Student: The target is a YugN-like family protein from Bacillales: MKFENTGIEGKTVQFSVLEHIAGSVGLFRDGHWDYERATYDYKFENMVTGDVFYLRVPSVAIEGVVEDSAAIMKLGVPYIGKHYYPHGVEYEDEEFPEEIIKASNDILKQFEELLEKAVV

The starting binder is a nanobody: EVQLVESGGGLVQAGGSLRLSCAASGFTFSDYMMYWYRQAPGKQRVVVASIYGEGLLGYSNSVKGRFTISRDNAKNTVYLQMNSLKPEDTAVYYCARFDTDGDGSTFHWGQGTQVTVSS

Folding the sequences together gives this model.
Amino acid sequence: MKFENTGIEGKTVQFSVLEHIAGSVGLFRDGHWDYERATYDYKFENMVTGDVFYLRVPSVAIEGVVEDSAAIMKLGVPYIGKHYYPHGVEYEDEEFPEEIIKASNDILKQFEELLEKAVV
Amino acid sequence: EVQLVESGGGLVQAGGSLRLSCAASGFTFSDYMMYWYRQAPGKQRVVVASIYGEGLLGYSNSVKGRFTISRDNAKNTVYLQMNSLKPEDTAVYYCARFDTDGDGSTFHWGQGTQVTVSS
């Protein structure tokens, strides 16, 4: 499921600032990066069903490289996916509980508001 | 007025456990995602755990499997159960709520509670 019209897609931000802002709302890059791309993940674990979902915010370096504090990152379209075996990510409304969608929207709103304050 | 008051910090030996509590007031507690942050000496505040609703949990990799966040909406309280504590977990721990209705504030913070893990 993609989250369009969040105000996030297309924004540019310095890498060091992106790391700080994403981390502040629980979006972690960890090992999901290379010199050109960094994806920031929030992992949802449903304690009742055992289901795992990921909210993901992709980014690409448009100046410099990932890990360079002065690199400029361009944000892509956020999305959620259910973690299951290797058929890729399927976007079916019945597979995404309303609680996950609402939580994802709240996180993305928090992230967008922090991005707006960080833009010079 | 939003208030968040942390408690339960202290000095503990490595491998030990602590349970932190955060009493919340001044807002409809059950409607909000709640966070635990920590700030180690000389470091920035970082999120360690979050909870949405009754069972949607997020953890940083550094605490995953050792820390458990929970909430009691009847008591307006969020908890952090910390097990298998390491010296690296030494920090001031903050309860937080994102301020969506503020005039530019990012998070509403508690005062923090000190956790010190000795080797």
């Amino acid at each position: 499921m993609k989250f369009e019209n969040t105000g996030i897609e297309g924004k540019t931000v310095q890498f060091s600032v992106l790391e700080h802002i994403a981390g502040s709302v629980g979006l972690f890059r960890d090992g999901h990066w290379d010199y050109e791309r960094a994806t920031y993940d929030y992992k949802f674990e449903n304690m009742v069903t055992g289901d795992v979902f990921y909210l993901r915010v992709p980014s690409v370096a448009i100046e410099g490289v990932v890990e360079d504090s002065a690199a400029i990152m361009k944000l892509g379209v956020p999305y959620i996916g259910k973690h299951y075996y290797p058929h890729g990510v399927e976007y079916e409304d019945e597979e995404f509980p309303e609680e996950i969608i609402k939580a994802s929207n709240d996180i993305l709103k928090q992230f967008e508001e922090l991005l707006e304050k960080a833009v010079v | 007025e939003v208030q968040l008051v942390e408690s339960g910090g202290g000095l503990v030996q490595a491998g030990g456990s602590l349970r932190l509590s955060c009493a919340a007031s001044g807002f409809t507690f059950s409607d909000y995602m709640m966070y635990w942050y920590r700030q180690a000496p000389g470091k920035q505040r970082v999120v360690v755990a979050s909870i949405y609703g009754e069972g949607l949990l997020g953890y940083s990799n550094s605490v995953k499997g050792r820390f458990t966040i929970s909430r009691d909406n009847a008591k307006n309280t969020v908890y952090l159960q910390m097990n298998s504590l390491k010296p690296e977990d030494t920090a001031v721990y903050y309860c937080a709520r994102f301020d969506t209705d503020g005039d530019g504030s990012t998070f509403h913070w508690g005062q923090g509670t000190q956790v010190t893990v000795s080797s």

Where do they meet?

Tutor: The site spans helices around the target's Ser24 and from Glu99 onward, a strand from Tyr42 to Asn46, and nearby loops. Numbering is sequential along each chain, without an antibody scheme. All structures and binding effects here are computed, not measured.

Student: What do the binder substitutions S50F, L56R and L57K do?

Tutor: This variant is predicted to bind far worse. In the starting CDR2 loop, Ser50 hydrogen-bonds to the target's Tyr42, Leu56 rests against its Phe44, Asn46, Glu99 and Ile100, and Leu57 meets its Met47. The variant has no reliable placement, but charged side chains probably suit those partly greasy surfaces poorly.

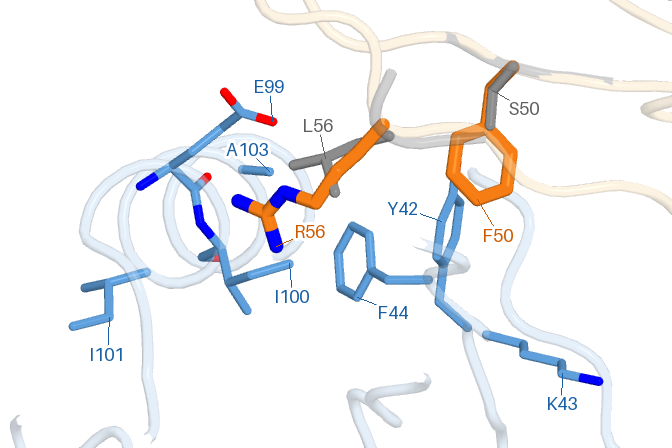
L56R and S50F are overlaid near target Tyr42, Phe44 and Ile100, with old side chains gray, new ones orange and target residues blue. Only one of the repeated predictions is pictured each time, with dashes for its possible hydrogen bonds; the discussion ignores those that don't recur across predictions.

Student: What about T100Y with F107L?

Tutor: Predicted binding is worse, so the start remains the baseline. In CDR3, Thr100 grazes target Glu113 and Phe107 lies against target Ser24. Tyrosine adds bulk and leucine removes a flat ring, but their contacts are uncertain, leaving the cause open.

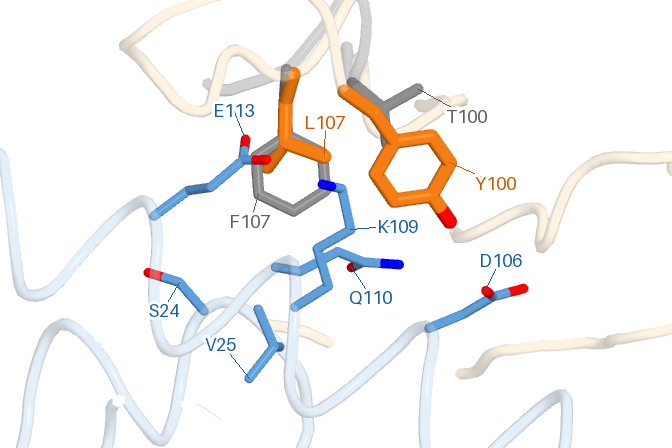
T100Y and F107L are overlaid near target Ser24, Val25 and Glu113.

Student: And S50F paired with F98T?

Tutor: That pair is expected to bind much worse. The binder's Phe98 lies across target Gln110, Glu113 and Leu114, a stretch that threonine is probably too small to cover. Phenylalanine at 50 also lacks the hydroxyl that bonds to target Tyr42. Either loss could matter.

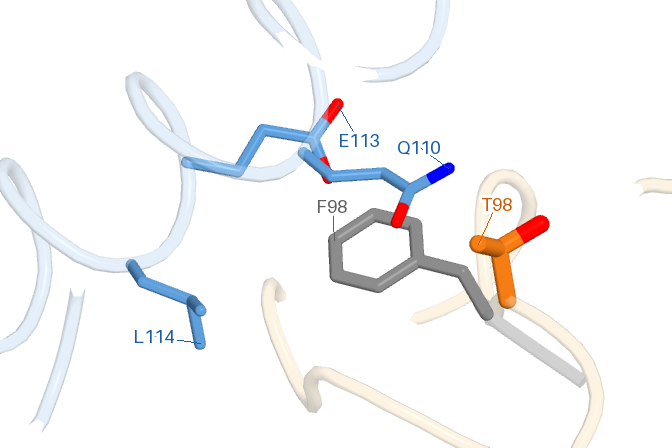
F98T is overlaid beside target Gln110, Glu113 and Leu114.

Student: How do Y35L, L56R and S105Y fare?

Tutor: Far worse, by prediction. The binder's Tyr35 contacts target Val25 and hydrogen-bonds to target Gln110, a bond leucine cannot make. Its Ser105 reaches target Lys117 through the backbone, which tyrosine could in principle still do. Arginine again replaces a well-packed leucine at 56, making it a suspect, though it is not isolated.

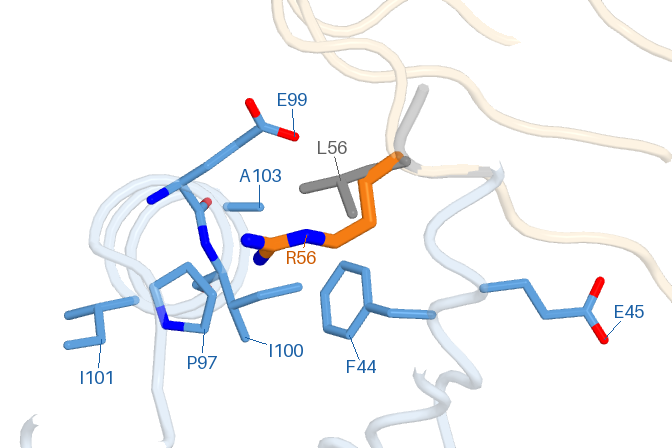
L56R is overlaid among target Phe44, Glu99 and Ile100.

Student: What happens with Y52F, F98N and S105Y?

Tutor: The variant is modelled to bind worse. The binder's Tyr52 sits against target Glu99, Lys102 and Ala103, and phenylalanine keeps that ring. Asparagine at 98 is chemically the larger change, replacing an aromatic surface with a small amide, but no dependable structure shows which matters.

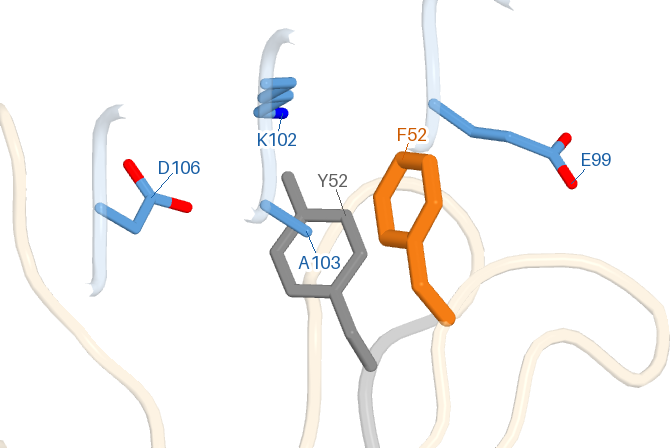
Y52F is shown with target Glu99, Lys102 and Ala103.

Student: What about S50Y and S105E?

Tutor: These are predicted to bind worse too. Tyrosine keeps a hydroxyl but carries it much farther out than the binder's Ser50, probably too far for the same bond to target Tyr42. Glutamate at 105 might pair with target Lys117, but its position is unresolved.

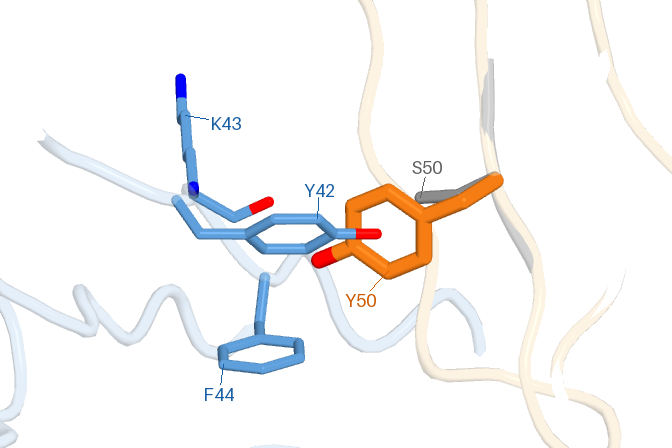
S50Y is overlaid beside target Tyr42, Lys43 and Phe44.

Student: And Y35F with G58S?

Tutor: This variant is predicted to bind better and becomes the baseline. Where the binder's Gly58 only brushes the target strand, Ser58 rests on its Tyr42 and hydrogen-bonds to the backbone of its Lys43. The binder's Phe35 gives up the bond to target Gln110 and only skims target Val25 and Tyr42, while its Phe98 loses packing against target Glu113 and Leu114. The new strand contacts plausibly outweigh those losses, although the two substitutions arrive together.

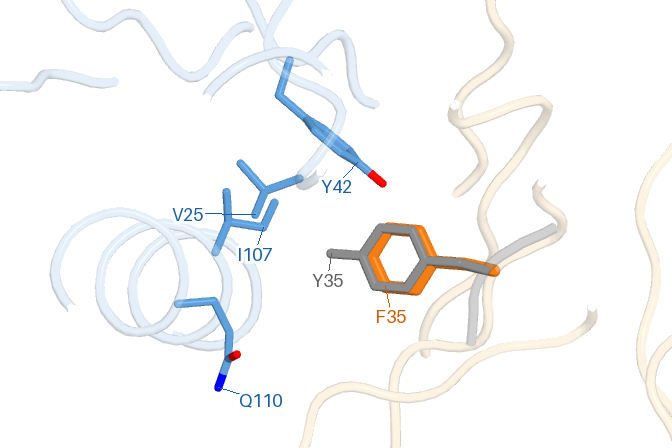
Y35F is shown with target Val25, Tyr42 and Gln110.

Student: From there, what do S50N, L57N and F98L do?

Tutor: Computed binding is far worse. In the baseline, Leu57 covers target Met47 and shares a backbone hydrogen bond with target Glu45, while Phe98 now meets target Val25, Asp106, Ile107 and Gln110. Both replacements may weaken packing, and asparagine at 50 may not reproduce serine's bond to target Tyr42.

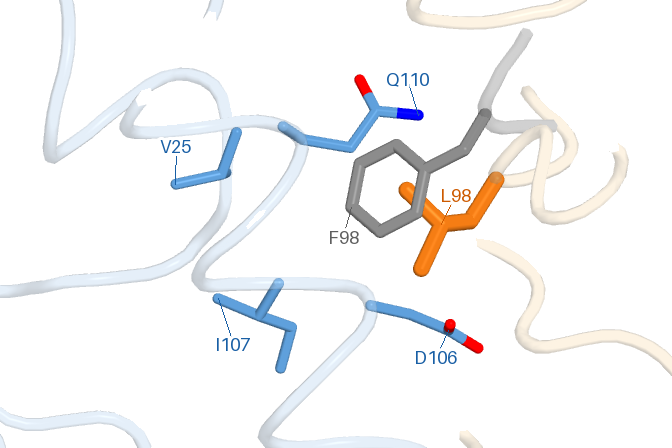
F98L is shown among target Val25, Asp106, Ile107 and Gln110.

Student: How about G55A, S58G and G104R?

Tutor: The prediction is worse binding. Returning to glycine at 58 removes the side chain that engages target Tyr42 and Lys43. The binder's Gly55 and Gly104 bond through their backbones to target Met47 and Lys117, respectively, and whether those bonds survive is unclear.

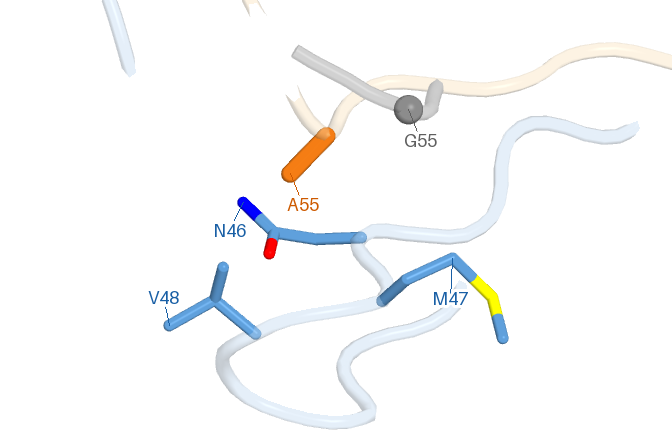
G55A is shown beside target Asn46, Met47 and Val48.

Student: What comes of L57I, S58N and G104F?

Tutor: This combination is expected to bind much worse. Isoleucine keeps hydrophobic character for target Met47, but asparagine may be too long to copy serine's bond to the backbone of target Lys43. Phenylalanine adds a large ring where the binder's backbone meets target Lys117. Their separate effects are unknown.

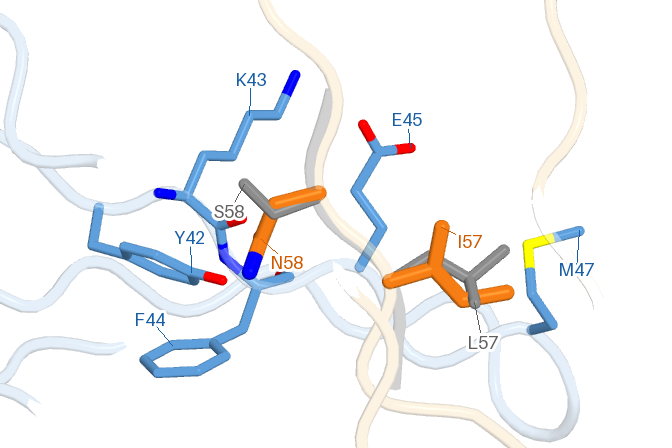
S58N and L57I are overlaid along target Tyr42, Lys43, Glu45 and Met47.

Student: And S50D with T106S?

Tutor: Predicted binding becomes far worse. Aspartate puts a charge where neutral serine bonds to target Tyr42, which could be costly if it is shielded from water. The binder's Thr106 leans on target Gln110 and Leu114, and serine offers them one methyl group less.

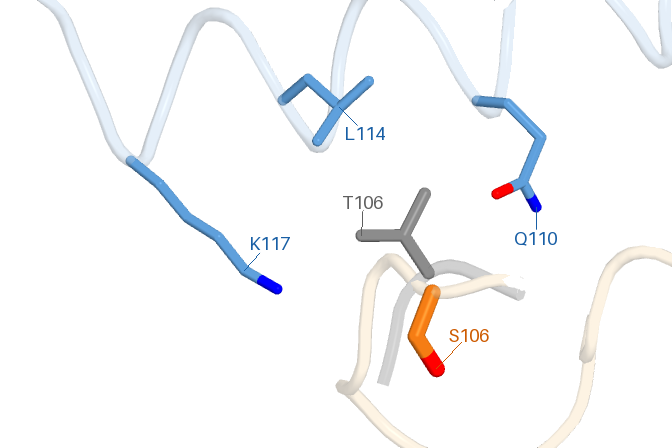
T106S is overlaid near target Gln110, Leu114 and Lys117.

Student: What do Y52W and G55P do?

Tutor: They make modelled binding far worse. The baseline's Tyr52 both lies against the target helix and hydrogen-bonds to its Lys102, whereas tryptophan is larger and has no hydroxyl. Proline restricts the backbone and lacks an amide hydrogen, so it may disrupt the pairing of binder Gly55 with target Met47.

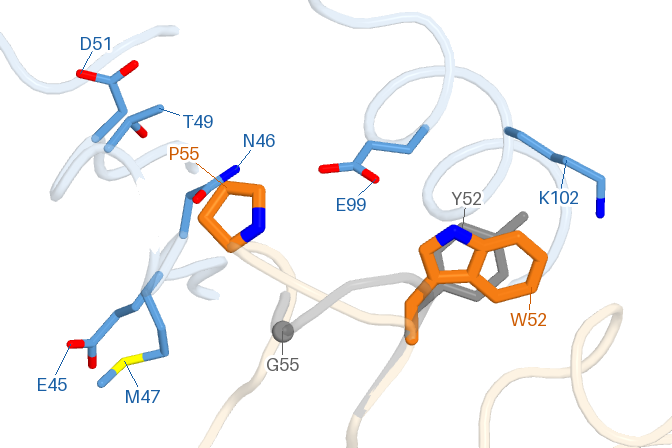
Y52W and G55P are overlaid near target Met47, Glu99 and Lys102.

Student: What about F35N, Y52N and T106Y?

Tutor: That variant is also predicted to bind far worse. The binder's Phe35 makes little target contact, but losing its Tyr52 removes a ring from target Glu99, Lys102 and Ala103. Tyrosine at 106 may crowd target Gln110 and Leu114, though the variant cannot be placed with confidence.

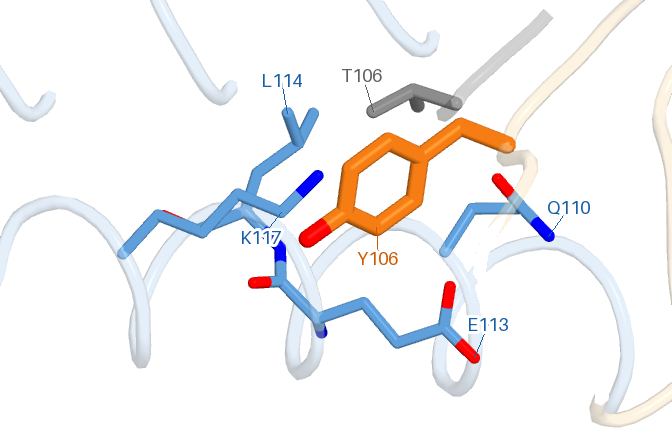
T106Y is overlaid beside target Gln110, Glu113 and Leu114.

Student: How does S58G fare with D103G?

Tutor: Binding is computed to be much worse. The binder's Asp103 has no stable target contact, so suspicion falls on losing its Ser58, which holds target Tyr42 and Lys43. However, an extra glycine could also loosen CDR3.

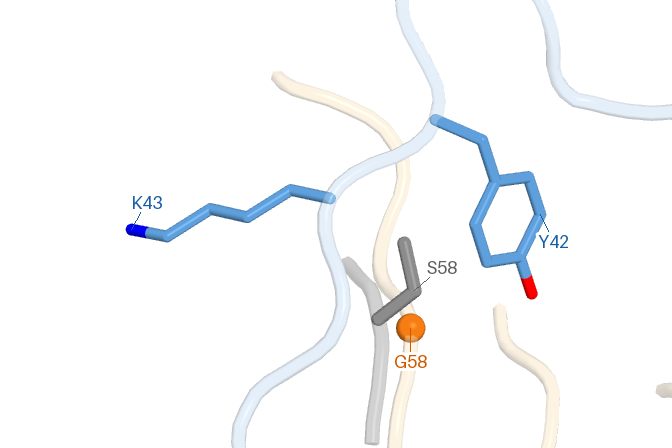
S58G is shown with target Tyr42 and Lys43.

Student: And T106V with F107T?

Tutor: The pair is predicted to bind better, and both enter the baseline. The binder's Phe107 by now only grazes target Ser24 and Val25, whereas Thr107 hydrogen-bonds to target Gln110. Its Val106 makes less contact than threonine, just brushing that glutamine. Elsewhere, binder Gln44 gains a bond to the backbone of target His20, binder Val47 settles on target Val25, and the backbone of binder Thr100 bonds to target Lys109, while binder Gly104 loses its bond to target Lys117. The benefit may therefore reflect a wider adjustment.

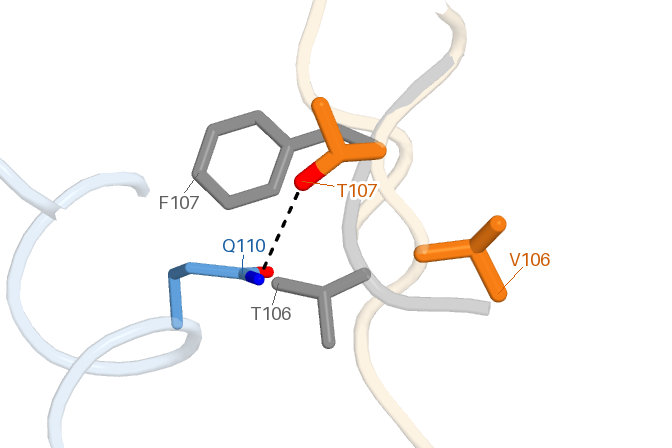
T106V and F107T are shown beside target Gln110, with the old binder overlaid.

Student: What happens with L57I and T100S?

Tutor: Predicted binding is essentially unchanged, so the baseline stays. The binder's Ile57 keeps leucine's backbone bond to target Glu45 and its contact with target Met47. Its Ser100 still touches target Lys109 but loses the bond to it and the packing against target Asp106, with no evident net cost.

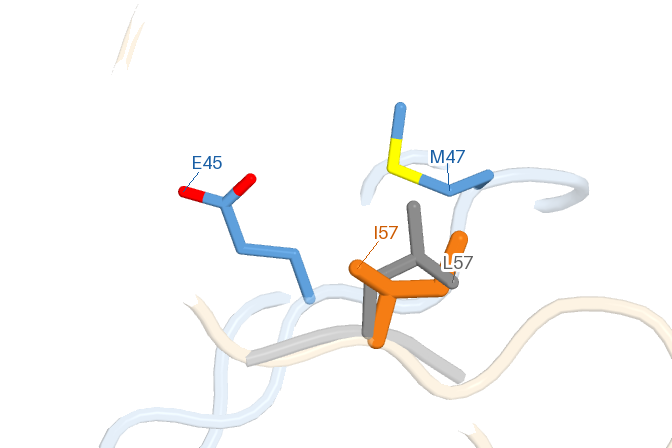
L57I is shown with target Glu45 and Met47.

Student: What about F29V, L57I and G104T?

Tutor: This variant is expected to bind better, and all three are kept. The binder's Ile57 again preserves leucine's contacts, position 29 has no lasting target contact before or after, and position 104 only grazes target Glu113 either way. Those contacts do not explain the gain. It may be indirect, since binder Asn61 now rests against target Asp30 and the backbone of binder Ser105 bonds to target Glu113.

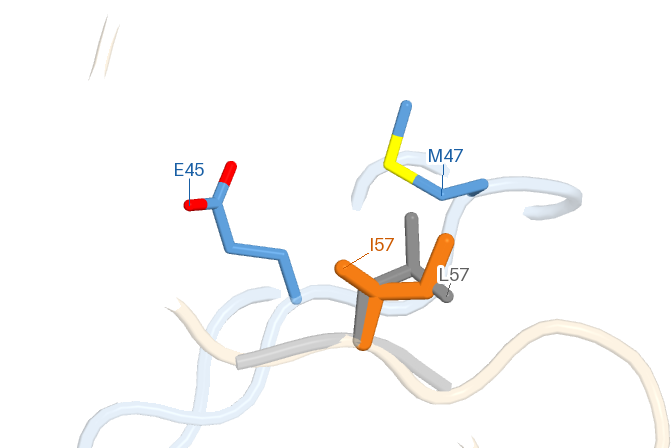
L57I is shown beside target Glu45 and Met47.

Student: Which design is best overall?

Tutor: The one carrying F29V, Y35F, L57I, G58S, G104T, T106V and F107T. It is predicted to bind far better than the start, with moderate confidence in the modelled interface. Its sequence is: EVQLVESGGGLVQAGGSLRLSCAASGFTVSDYMMFWYRQAPGKQRVVVASIYGEGLISYSNSVKGRFTISRDNAKNTVYLQMNSLKPEDTAVYYCARFDTDGDTSVTHWGQGTQVTVSS

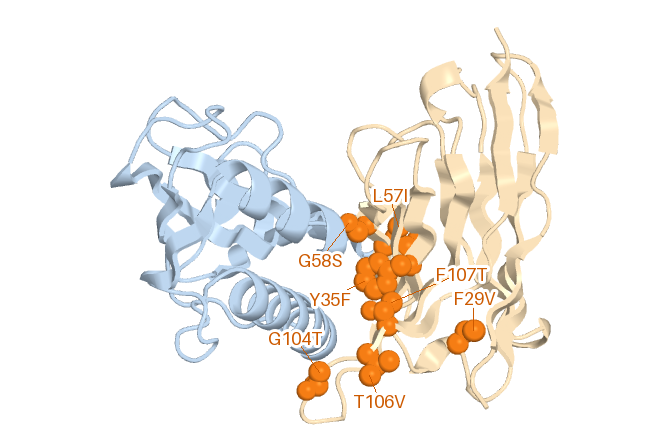
The final complex shows the target in pale blue and the binder in pale orange, with side chains that differ from the start as orange spheres.

Student: So what does this target want from a binder?

Tutor: The predictions favor a CDR2 fitted closely along the target strand. That means small hydroxyl side chains at binder positions 50 and 58 for target Tyr42 and the Lys43 backbone, and glycine at 55 for backbone pairing with target Met47. Leucine at 56 covers target Phe44 and Ile100, leucine or isoleucine at 57 covers target Met47, and tyrosine at 52 lies against target Glu99 and Lys102.

In CDR3, they favor keeping Phe98 against target Gln110, with small polar residues such as Thr107 and Ser105 bonding to target Gln110 and Glu113. The binder's framework adds hydrogen bonds from Tyr37, Gln44 and Asn61 to target Ser24, His20 and Asp30, respectively.

Predicted binding suffers in variants with bulk or charge at binder position 50, arginine at 56, polar residues at 57, smaller residues at 98, or replacements for Tyr52, Gly55 or Ser58. Because every variant combines substitutions, these preferences are inferred from recurring patterns.